# Nanobody variants against ribosomal protein uL23

Our target is the bacterial large ribosomal subunit protein uL23: MDSSYVIKKPLLTEKSTVEMETGRYSFEVDRRASKTDIKEAVEALYGVKVEGVQTQVRKERERRTRFGYVKPSPTKKAIVRLREGDVIELF

Our starting nanobody, numbered sequentially rather than by an antibody scheme, is: QLQLVESGGGLVQAGGSMRLSCAASGSGRIILMGWHRQAPGKQRELVAALFLGFEGYDDSVKGRFTISRDNTKNTVYLQMNSLKVEDTAVYYCARFVYDGGRGEHYWGQGTQVTVSS

Folding the sequences together gives this model.
């Protein structure tokens, strides 16, 4: 899978920002991406070494629309642990 | 040492607007820039953050608050519109910075935002 389609966006919460202190970064990823796909994408996009990947497929709540309820597609969360000393930079 | 200084807080009526600023001095590789808040008796929570060009927001502030930065990346802003009494808190700016071996969070002293009904 092309690396540019694997990583969708960072997931930013109080918890995920604290986890960055231990080299862990949370992302929403393509639901079809394997742990290997995610590792390769992060390493290619950000120039870092990944030591581990954890994934979770999450069900989204049904959304109310003017036409009734719509069940959105599942999302996938990844927590990527980097080699000590590596960081993903904003700038 | 990175030092962060918040400004712009104060008293505002519900429905009003306020802009917070966070100026930084010092060095380090900036990884994340953000705003957090803590109301009395509540846990601190992330309000908004910039990371990898993305803006992240707590659901309670989406559509009302906007995080931004200047082109020098030394100052981060939080524009707060349609303020509610529930937004009353001490607001802290924070940066996650990597300096030669590990990342650390740096925090400002906080600025009080009070929203009156």
């Amino acid at each position: 899978m092309d690396s540019s389609y694997v990583i969708k966006k960072p997931l930013l919460t109080e918890k995920s920002t604290v986890e960055m202190e231990t080299g862990r970064y949370s992302f929403e990823v393509d639901r079809r991406a394997s742990k290997t796909d995610i590792k390769e994408a992060v390493e290619a996009l950000y120039g870092v070494k990944v030591e581990g990947v954890q994934t979770q497929v999450r069900k989204e709540r049904e959304r109310r629309t003017r036409f009734g309820y719509v069940k959105p597609s599942p999302t996938k969360k990844a927590i990527v642990r980097l080699r000590e000393g590596d960081v993903i930079e904003l700038f | 040492q990175l030092q962060l200084v918040e400004s712009g807080g104060g008293l505002v009526q519900a429905g009003g607007s306020m802009r917070l600023s966070c100026a930084a001095s010092g060095s380090g590789r900036i990884i994340l820039m953000g705003w957090h808040r803590q109301a009395p008796g509540k846990q601190r929570e992330l309000v908004a953050a910039l990371f990898l060009g993305f803006e992240g927001y707590d659901d309670s502030v989406k559509g009302r608050f906007t995080i931004s930065r200047d082109n020098t990346k030394n100052t981060v802003y939080l524009q707060m519109n349609s303020l509610k009494v529930e937004d009353t808190a001490v607001y802290y700016c924070a940066r996650f910075v990597y300096d030669g071996g590990r990342g650390e969070h740096y925090w400002g002293q906080g600025t009080q935002v009070t929203v009156s009904s």

Every structure and binding outcome here is computed; nothing is measured.

## Arg29 to His

Swap in His for Arg29, and the predicted binding ends up weaker than that of the starting design, our first incumbent. Arg29, in CDR1, forms a salt bridge with target Glu89. Histidine is shorter and mostly neutral, so it probably cannot keep that pairing, though its placement is uncertain.

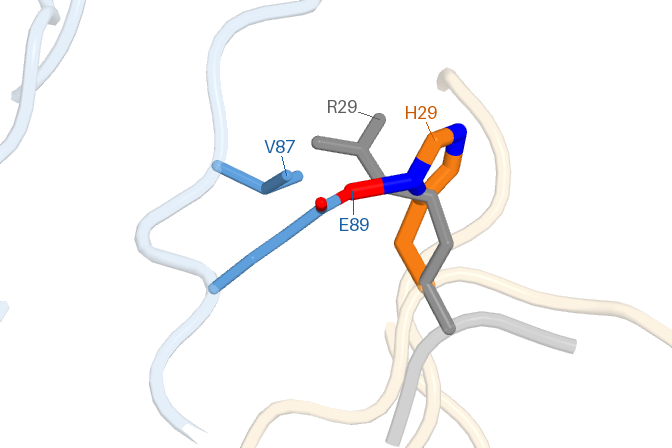
Arg29 to His near target Val87 and Glu89, with the old side chain gray, the new one orange and target residues blue. Dashes in these pictures mark polar contacts in a single prediction; the discussion ignores those that don't recur across predictions.

## Phe51 to Asp and Gly103 to Glu

In the modelled complex, Phe51 to Asp with Gly103 to Glu sharply reduces affinity. Phe51, in CDR2, nestles among target Pro10, Leu12, Met20, Tyr25 and Ile88, while Gly103, in CDR3, grazes target Glu21. Burying a charge could hurt, as could bringing two acids together. Neither new residue is reliably placed, and we cannot divide the blame.

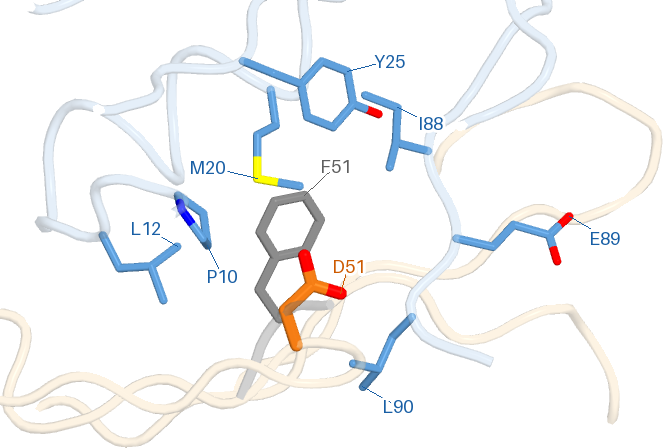
Phe51 to Asp, overlaid on the incumbent's pose, among target Pro10, Leu12, Met20, Tyr25 and Ile88.

## His105 to Trp

Swapping in Trp for His105 is expected to leave a weaker binder. This CDR3 histidine hydrogen-bonds to the target's Glu21 and Thr17 backbone. Tryptophan has no dependable pose, but its larger ring may fit that polar spot poorly.

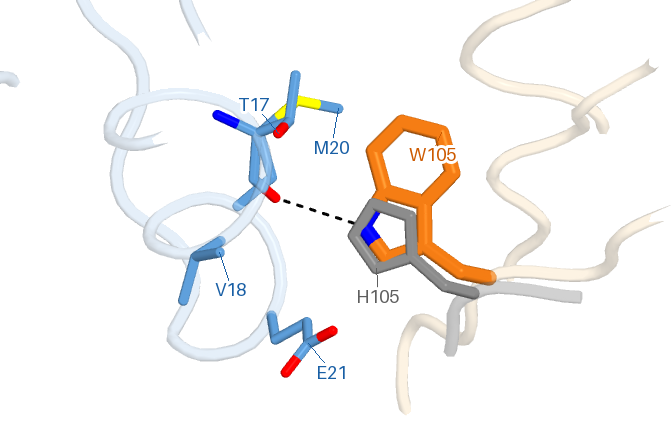
His105 to Trp beside target Thr17, Val18, Met20 and Glu21.

## Arg29 to Ala

Computed against the incumbent, Arg29 to Ala is strongly negative for binding. The new geometry is unresolved, but a methyl group offers neither the charge nor the reach that arginine brings to target Glu89.

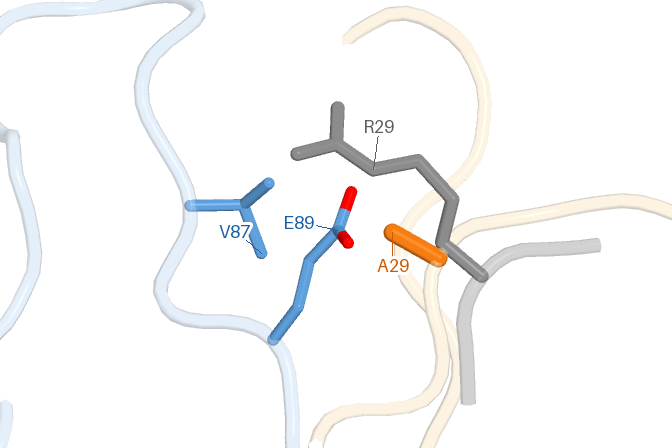
Arg29 to Ala near target Val87 and Glu89.

## Phe54 to Leu

Here is the prediction for Phe54 to Leu: binding is down. This CDR2 ring rests against target Lys9 and Pro10. We cannot place the leucine with confidence, but the result suggests that hydrophobicity alone does not replace a broad aromatic face.

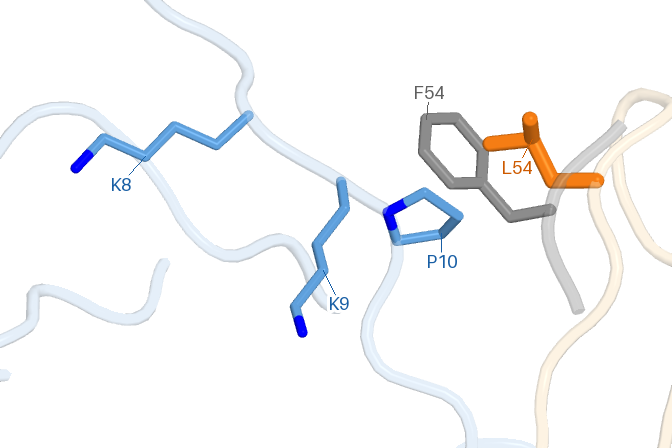
Phe54 to Leu beside target Lys8, Lys9 and Pro10.

## Ala49 to Val

Bearing the Ala49 to Val substitution, the nanobody is predicted to bind far less strongly. Ala49, in CDR2, only brushes target Leu12. A light contact need not mean spare room: branched valine may crowd its surroundings, although its position remains unclear.

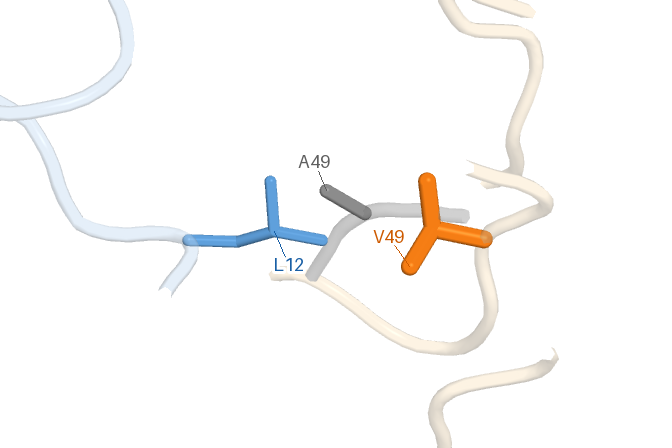
Ala49 to Val next to target Leu12.

## His105 to Met

Put Met in place of His105, and the modelled binder ends up weaker. Methionine's pose is uncertain, but its flexible, largely nonpolar side chain is unlikely to reproduce histidine's hydrogen bonds to target Thr17 and Glu21.

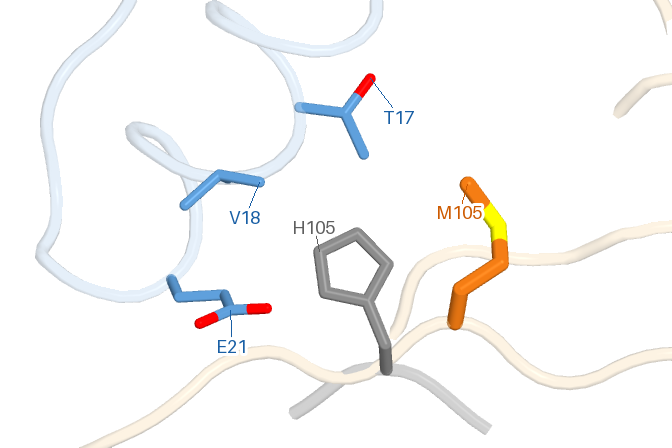
His105 to Met beside target Thr17, Val18 and Glu21.

## Phe54 to Asp

For the complex, Phe54 to Asp is a change that lowers predicted affinity. You might expect an acid to pair with target Lys9, but no reliable pose supports that. Losing the ring's contact with target Lys9 and Pro10 would explain both this variant and the leucine one.

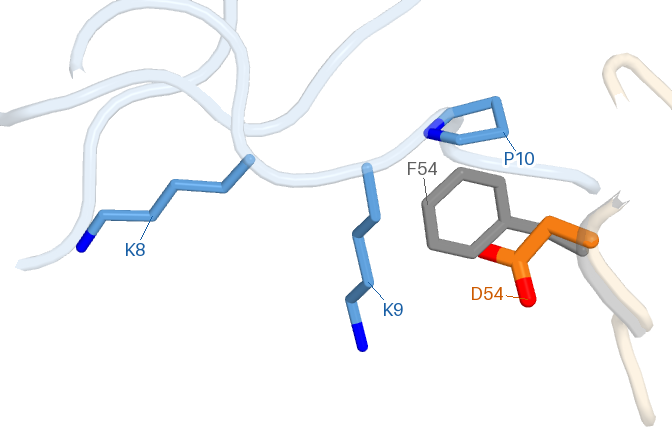
Phe54 to Asp beside target Lys8, Lys9 and Pro10.

## Ile30 to Arg

Exchanging Ile30 for Arg is predicted to leave the nanobody a weaker binder. Ile30, in CDR1, lies against target Phe91. Arginine cannot be placed reliably, and a long, charged chain may suit this contact less well than a compact hydrophobic one.

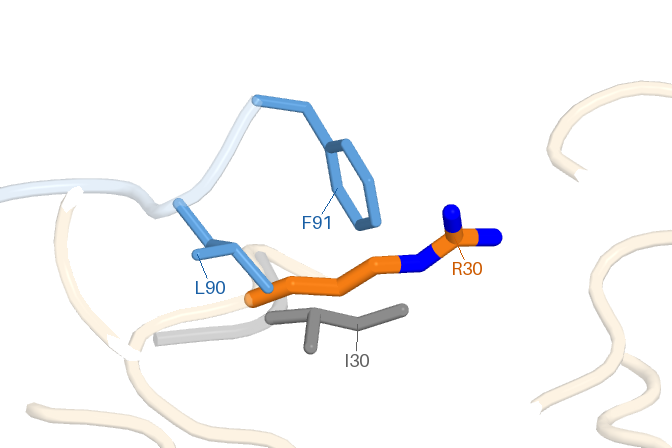
Ile30 to Arg near target Leu90 and Phe91.

## Leu52 to Ile

Computed against the incumbent, Leu52 to Ile is positive for binding. This CDR2 position keeps target Tyr46 and Ile88 while trading target Phe27 for Leu90. Binder Ile30 and Leu50 also gain that leucine, and binder Ile31 exchanges target Glu89 for Tyr25.

There are costs: binder Phe51 loses target Leu12, and binder Tyr98 loses its hydrogen bond to target Gly85. Still, moving the side-chain branch seems to seat the target's C-terminal tail better. This variant becomes the incumbent.

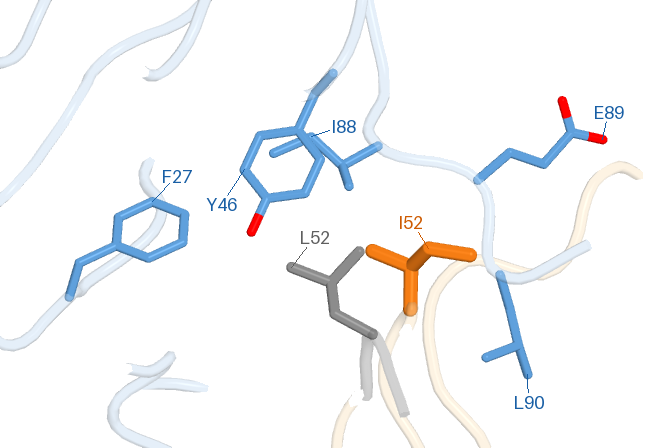
Leu52 to Ile among target Phe27, Tyr46, Ile88 and Leu90.

## Ile30 to Val and Ile31 to Val

Here is the call for Ile30 to Val with Ile31 to Val: predicted binding is up. In CDR1, Val30 retains a backbone hydrogen bond with target Leu90 and contact with target Leu90 and Phe91. Val31 keeps target Tyr25 but releases Val87. Binder Ile52 and Tyr98 lose target Ile88 and Gly85, respectively.

These contacts do not explain the gain, and we cannot credit either valine alone. Both pass into the new incumbent.

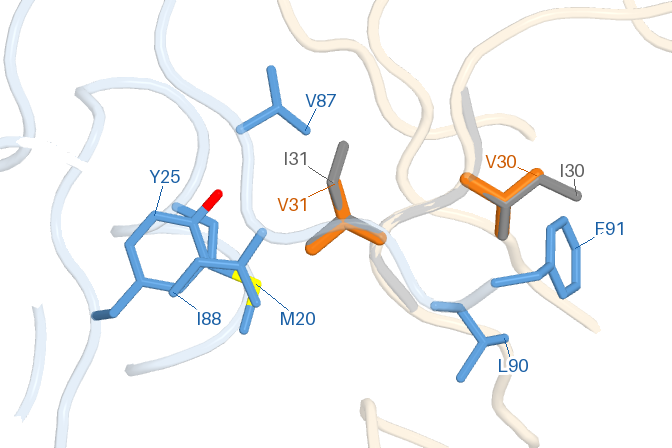
Ile30 to Val and Ile31 to Val near target Tyr25, Val87, Leu90 and Phe91.

## Val30 to Arg

Carrying Val30 to Arg, the nanobody is expected to bind much less strongly. Valine fits against target Leu90 and Phe91, whereas arginine again has no trustworthy pose. Its bulk and charge may disturb both that packing and the backbone pairing.

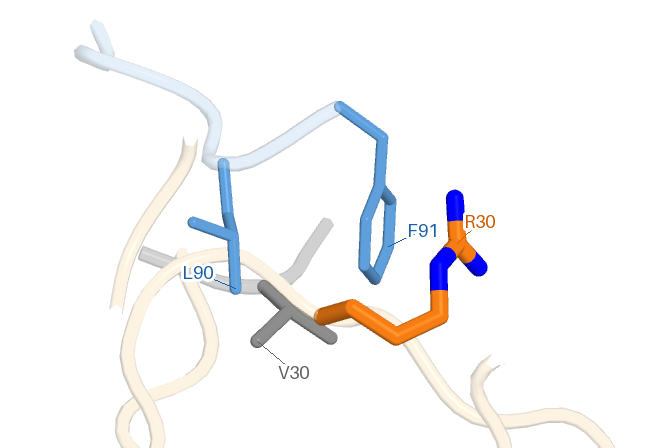
Val30 to Arg, overlaid on the incumbent's pose, near target Leu90 and Phe91.

## Ala49 to Phe

Swap in Phe for Ala49, and the modelled binder ends up far weaker. Where alanine scarcely reaches target Leu12, the ring engages both it and Pro10, and other contacts appear elsewhere. But binder Leu32 loses target Thr17, while target Glu14 loses its hydrogen bond from binder His36 and its packing with binder Arg44. As with valine, extra bulk plausibly displaces the surrounding interface.

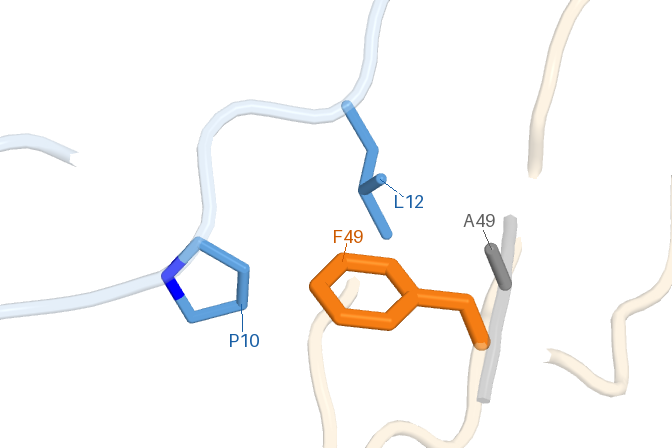
Ala49 to Phe beside target Pro10 and Leu12.

## His105 to Lys

In the predicted complex, His105 to Lys greatly reduces affinity. Lysine hydrogen-bonds to target Thr17 but, despite its positive charge, loses histidine's contacts with target Glu21. Binder Arg44 also stops packing against target Glu14. Geometry appears to matter more here than complementary charge.

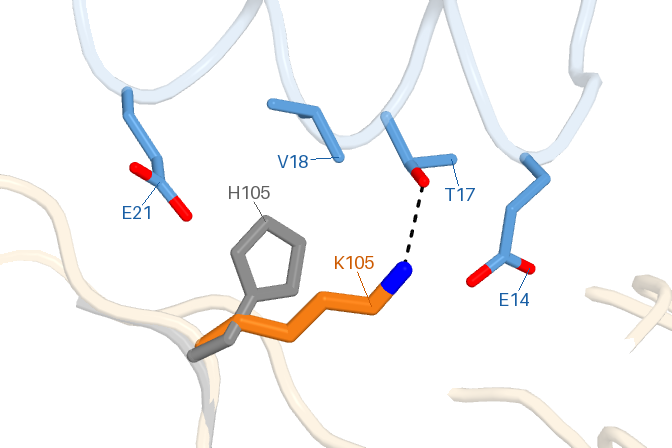
His105 to Lys near target Glu14, Thr17, Val18 and Glu21.

## Phe96 to Leu

Swapping in Leu for Phe96 is predicted to leave a stronger binder. Both side chains meet target Met20 and Glu21 from CDR3, so the contact changes lie elsewhere. Binder Arg29 and Tyr98 gain hydrogen bonds to the target backbone at Gly85 and Met20, respectively, and binder Phe51 reaches target Tyr46. Binder His105 gives up its bond to target Thr17.

The smaller leucine may let neighbouring loops settle closer. We carry this variant forward as the incumbent.

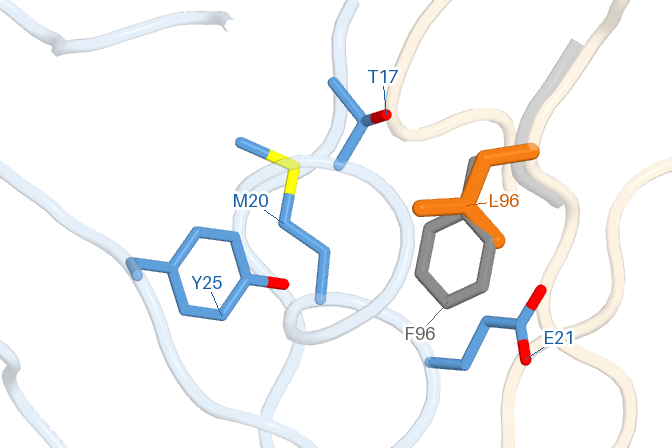
Phe96 to Leu among target Thr17, Met20, Glu21 and Tyr25.

## Gly101 to Lys and Arg102 to Lys

Computed against the incumbent, Gly101 to Lys with Arg102 to Lys is essentially flat for binding. In CDR3, Lys101 leans on target Glu84 and Gly85, where glycine only skims the latter. Position 102 stays marginal to target Glu21, which gains a backbone hydrogen bond involving binder His105. These additions apparently bring little net benefit, and the incumbent stays.

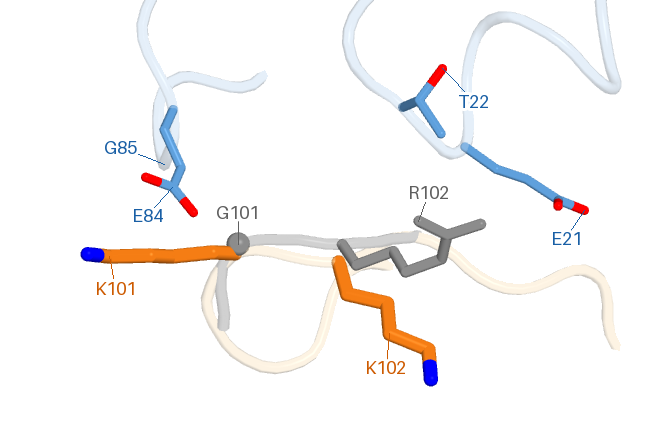
Gly101 to Lys and Arg102 to Lys near target Glu21, Thr22, Glu84 and Gly85.

## Ile52 to Val

Here is the prediction for Ile52 to Val: binding is about level. Valine keeps target Tyr46 but no longer reaches Leu90, so that direct contact seems dispensable. The early branch that valine shares with isoleucine may matter more. We keep Ile52.

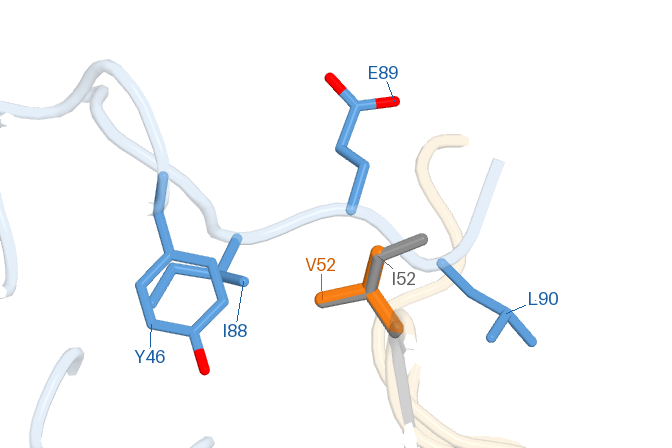
Ile52 to Val near target Tyr46, Ile88 and Leu90.

## Tyr98 to Phe and Gly103 to Thr

Bearing Tyr98 to Phe and Gly103 to Thr, both in CDR3, the nanobody binds with roughly unchanged predicted strength. Position 98 loses hydrogen bonds to the target backbone at Met20, Glu21 and Gly23, but keeps target Val87 and adds Gly85. Position 103 trades its backbone bond with target Glu21 for packing.

Binder His105 gains a backbone bond to that glutamate, while binder Arg29 and Leu32 shed contacts. Gains and losses may cancel, and neither substitution is kept.

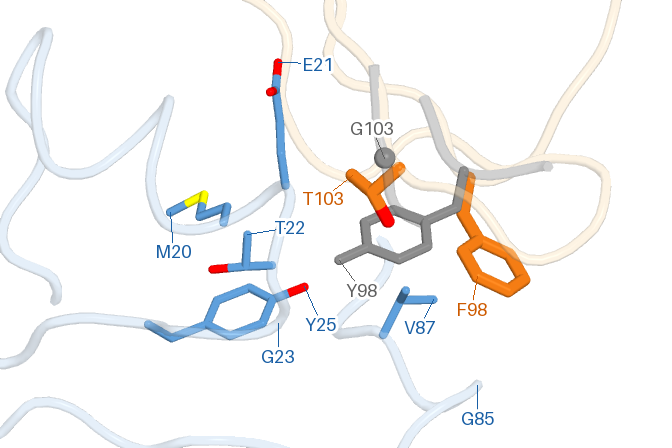
Tyr98 to Phe and Gly103 to Thr near target Met20, Glu21, Gly23, Gly85 and Val87.

## His105 to Trp, alongside Leu96

Swapping Trp for His105 in the current incumbent is expected to leave a much weaker binder. Tryptophan preserves contact with target Thr17 and the hydrogen bond to target Glu21. Farther away, binder Leu32 loses target Leu12, and target Glu14 loses its bond from binder His36 and its packing with binder Arg44. The larger ring seems to fit locally at the expense of the wider interface.

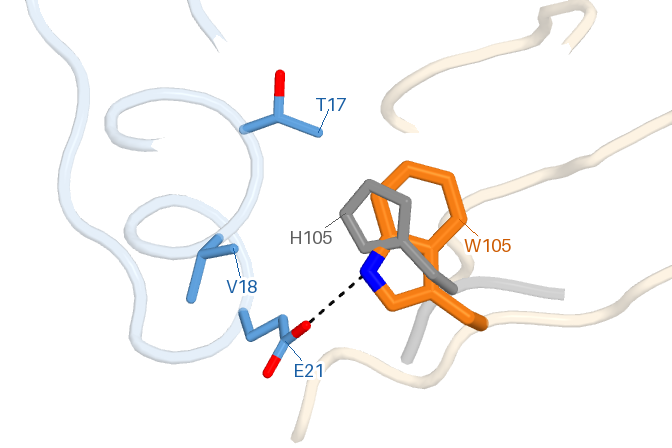
His105 to Trp beside target Thr17, Val18 and Glu21.

## What uL23 wants from a binder

The best design overall combines Ile30 to Val, Ile31 to Val, Leu52 to Ile and Phe96 to Leu. It has a confidently modelled interface and is predicted to bind far better than the start.

Its sequence is: QLQLVESGGGLVQAGGSMRLSCAASGSGRVVLMGWHRQAPGKQRELVAALFIGFEGYDDSVKGRFTISRDNTKNTVYLQMNSLKVEDTAVYYCARLVYDGGRGEHYWGQGTQVTVSS

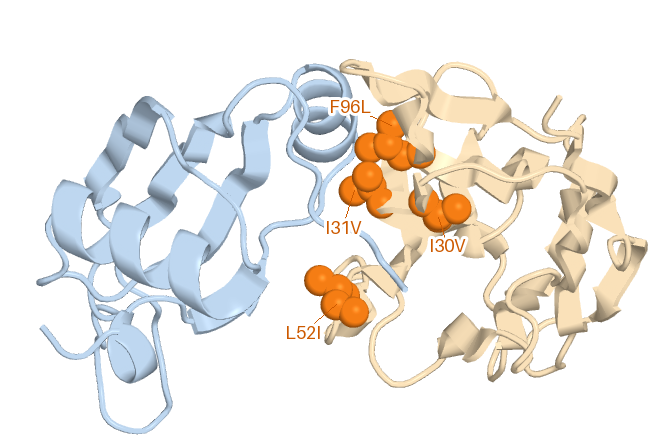
The final complex, with the target pale blue, the binder pale orange and side chains that differ from the start as orange spheres.

The predictions favor compact hydrophobic residues around the target's tail. Binder Val30, Met33, Leu50 and Ile52 gather around target Leu90, with valine about equally acceptable at 52. Binder Val31 meets target Tyr25, and Leu96 suits target Met20 and Glu21 better than phenylalanine does. Aromatics appear to belong at binder position 51, on the broad hydrophobic patch, and at 54, against target Lys9 and Pro10.

Among polar residues, the predictions favor binder Arg29 beside target Glu89 and binder His105 beside target Thr17 and Glu21. Framework His36, Arg44 and Leu46 hold target Glu14. They are never substituted here, but contacts with that glutamate erode in several of the poorest variants.

Finally, the predictions argue against enlarging binder Ala49, putting arginine at 30, or replacing Arg29, Phe54 or His105. They favor modest changes in hydrophobic shape that leave these anchors in place.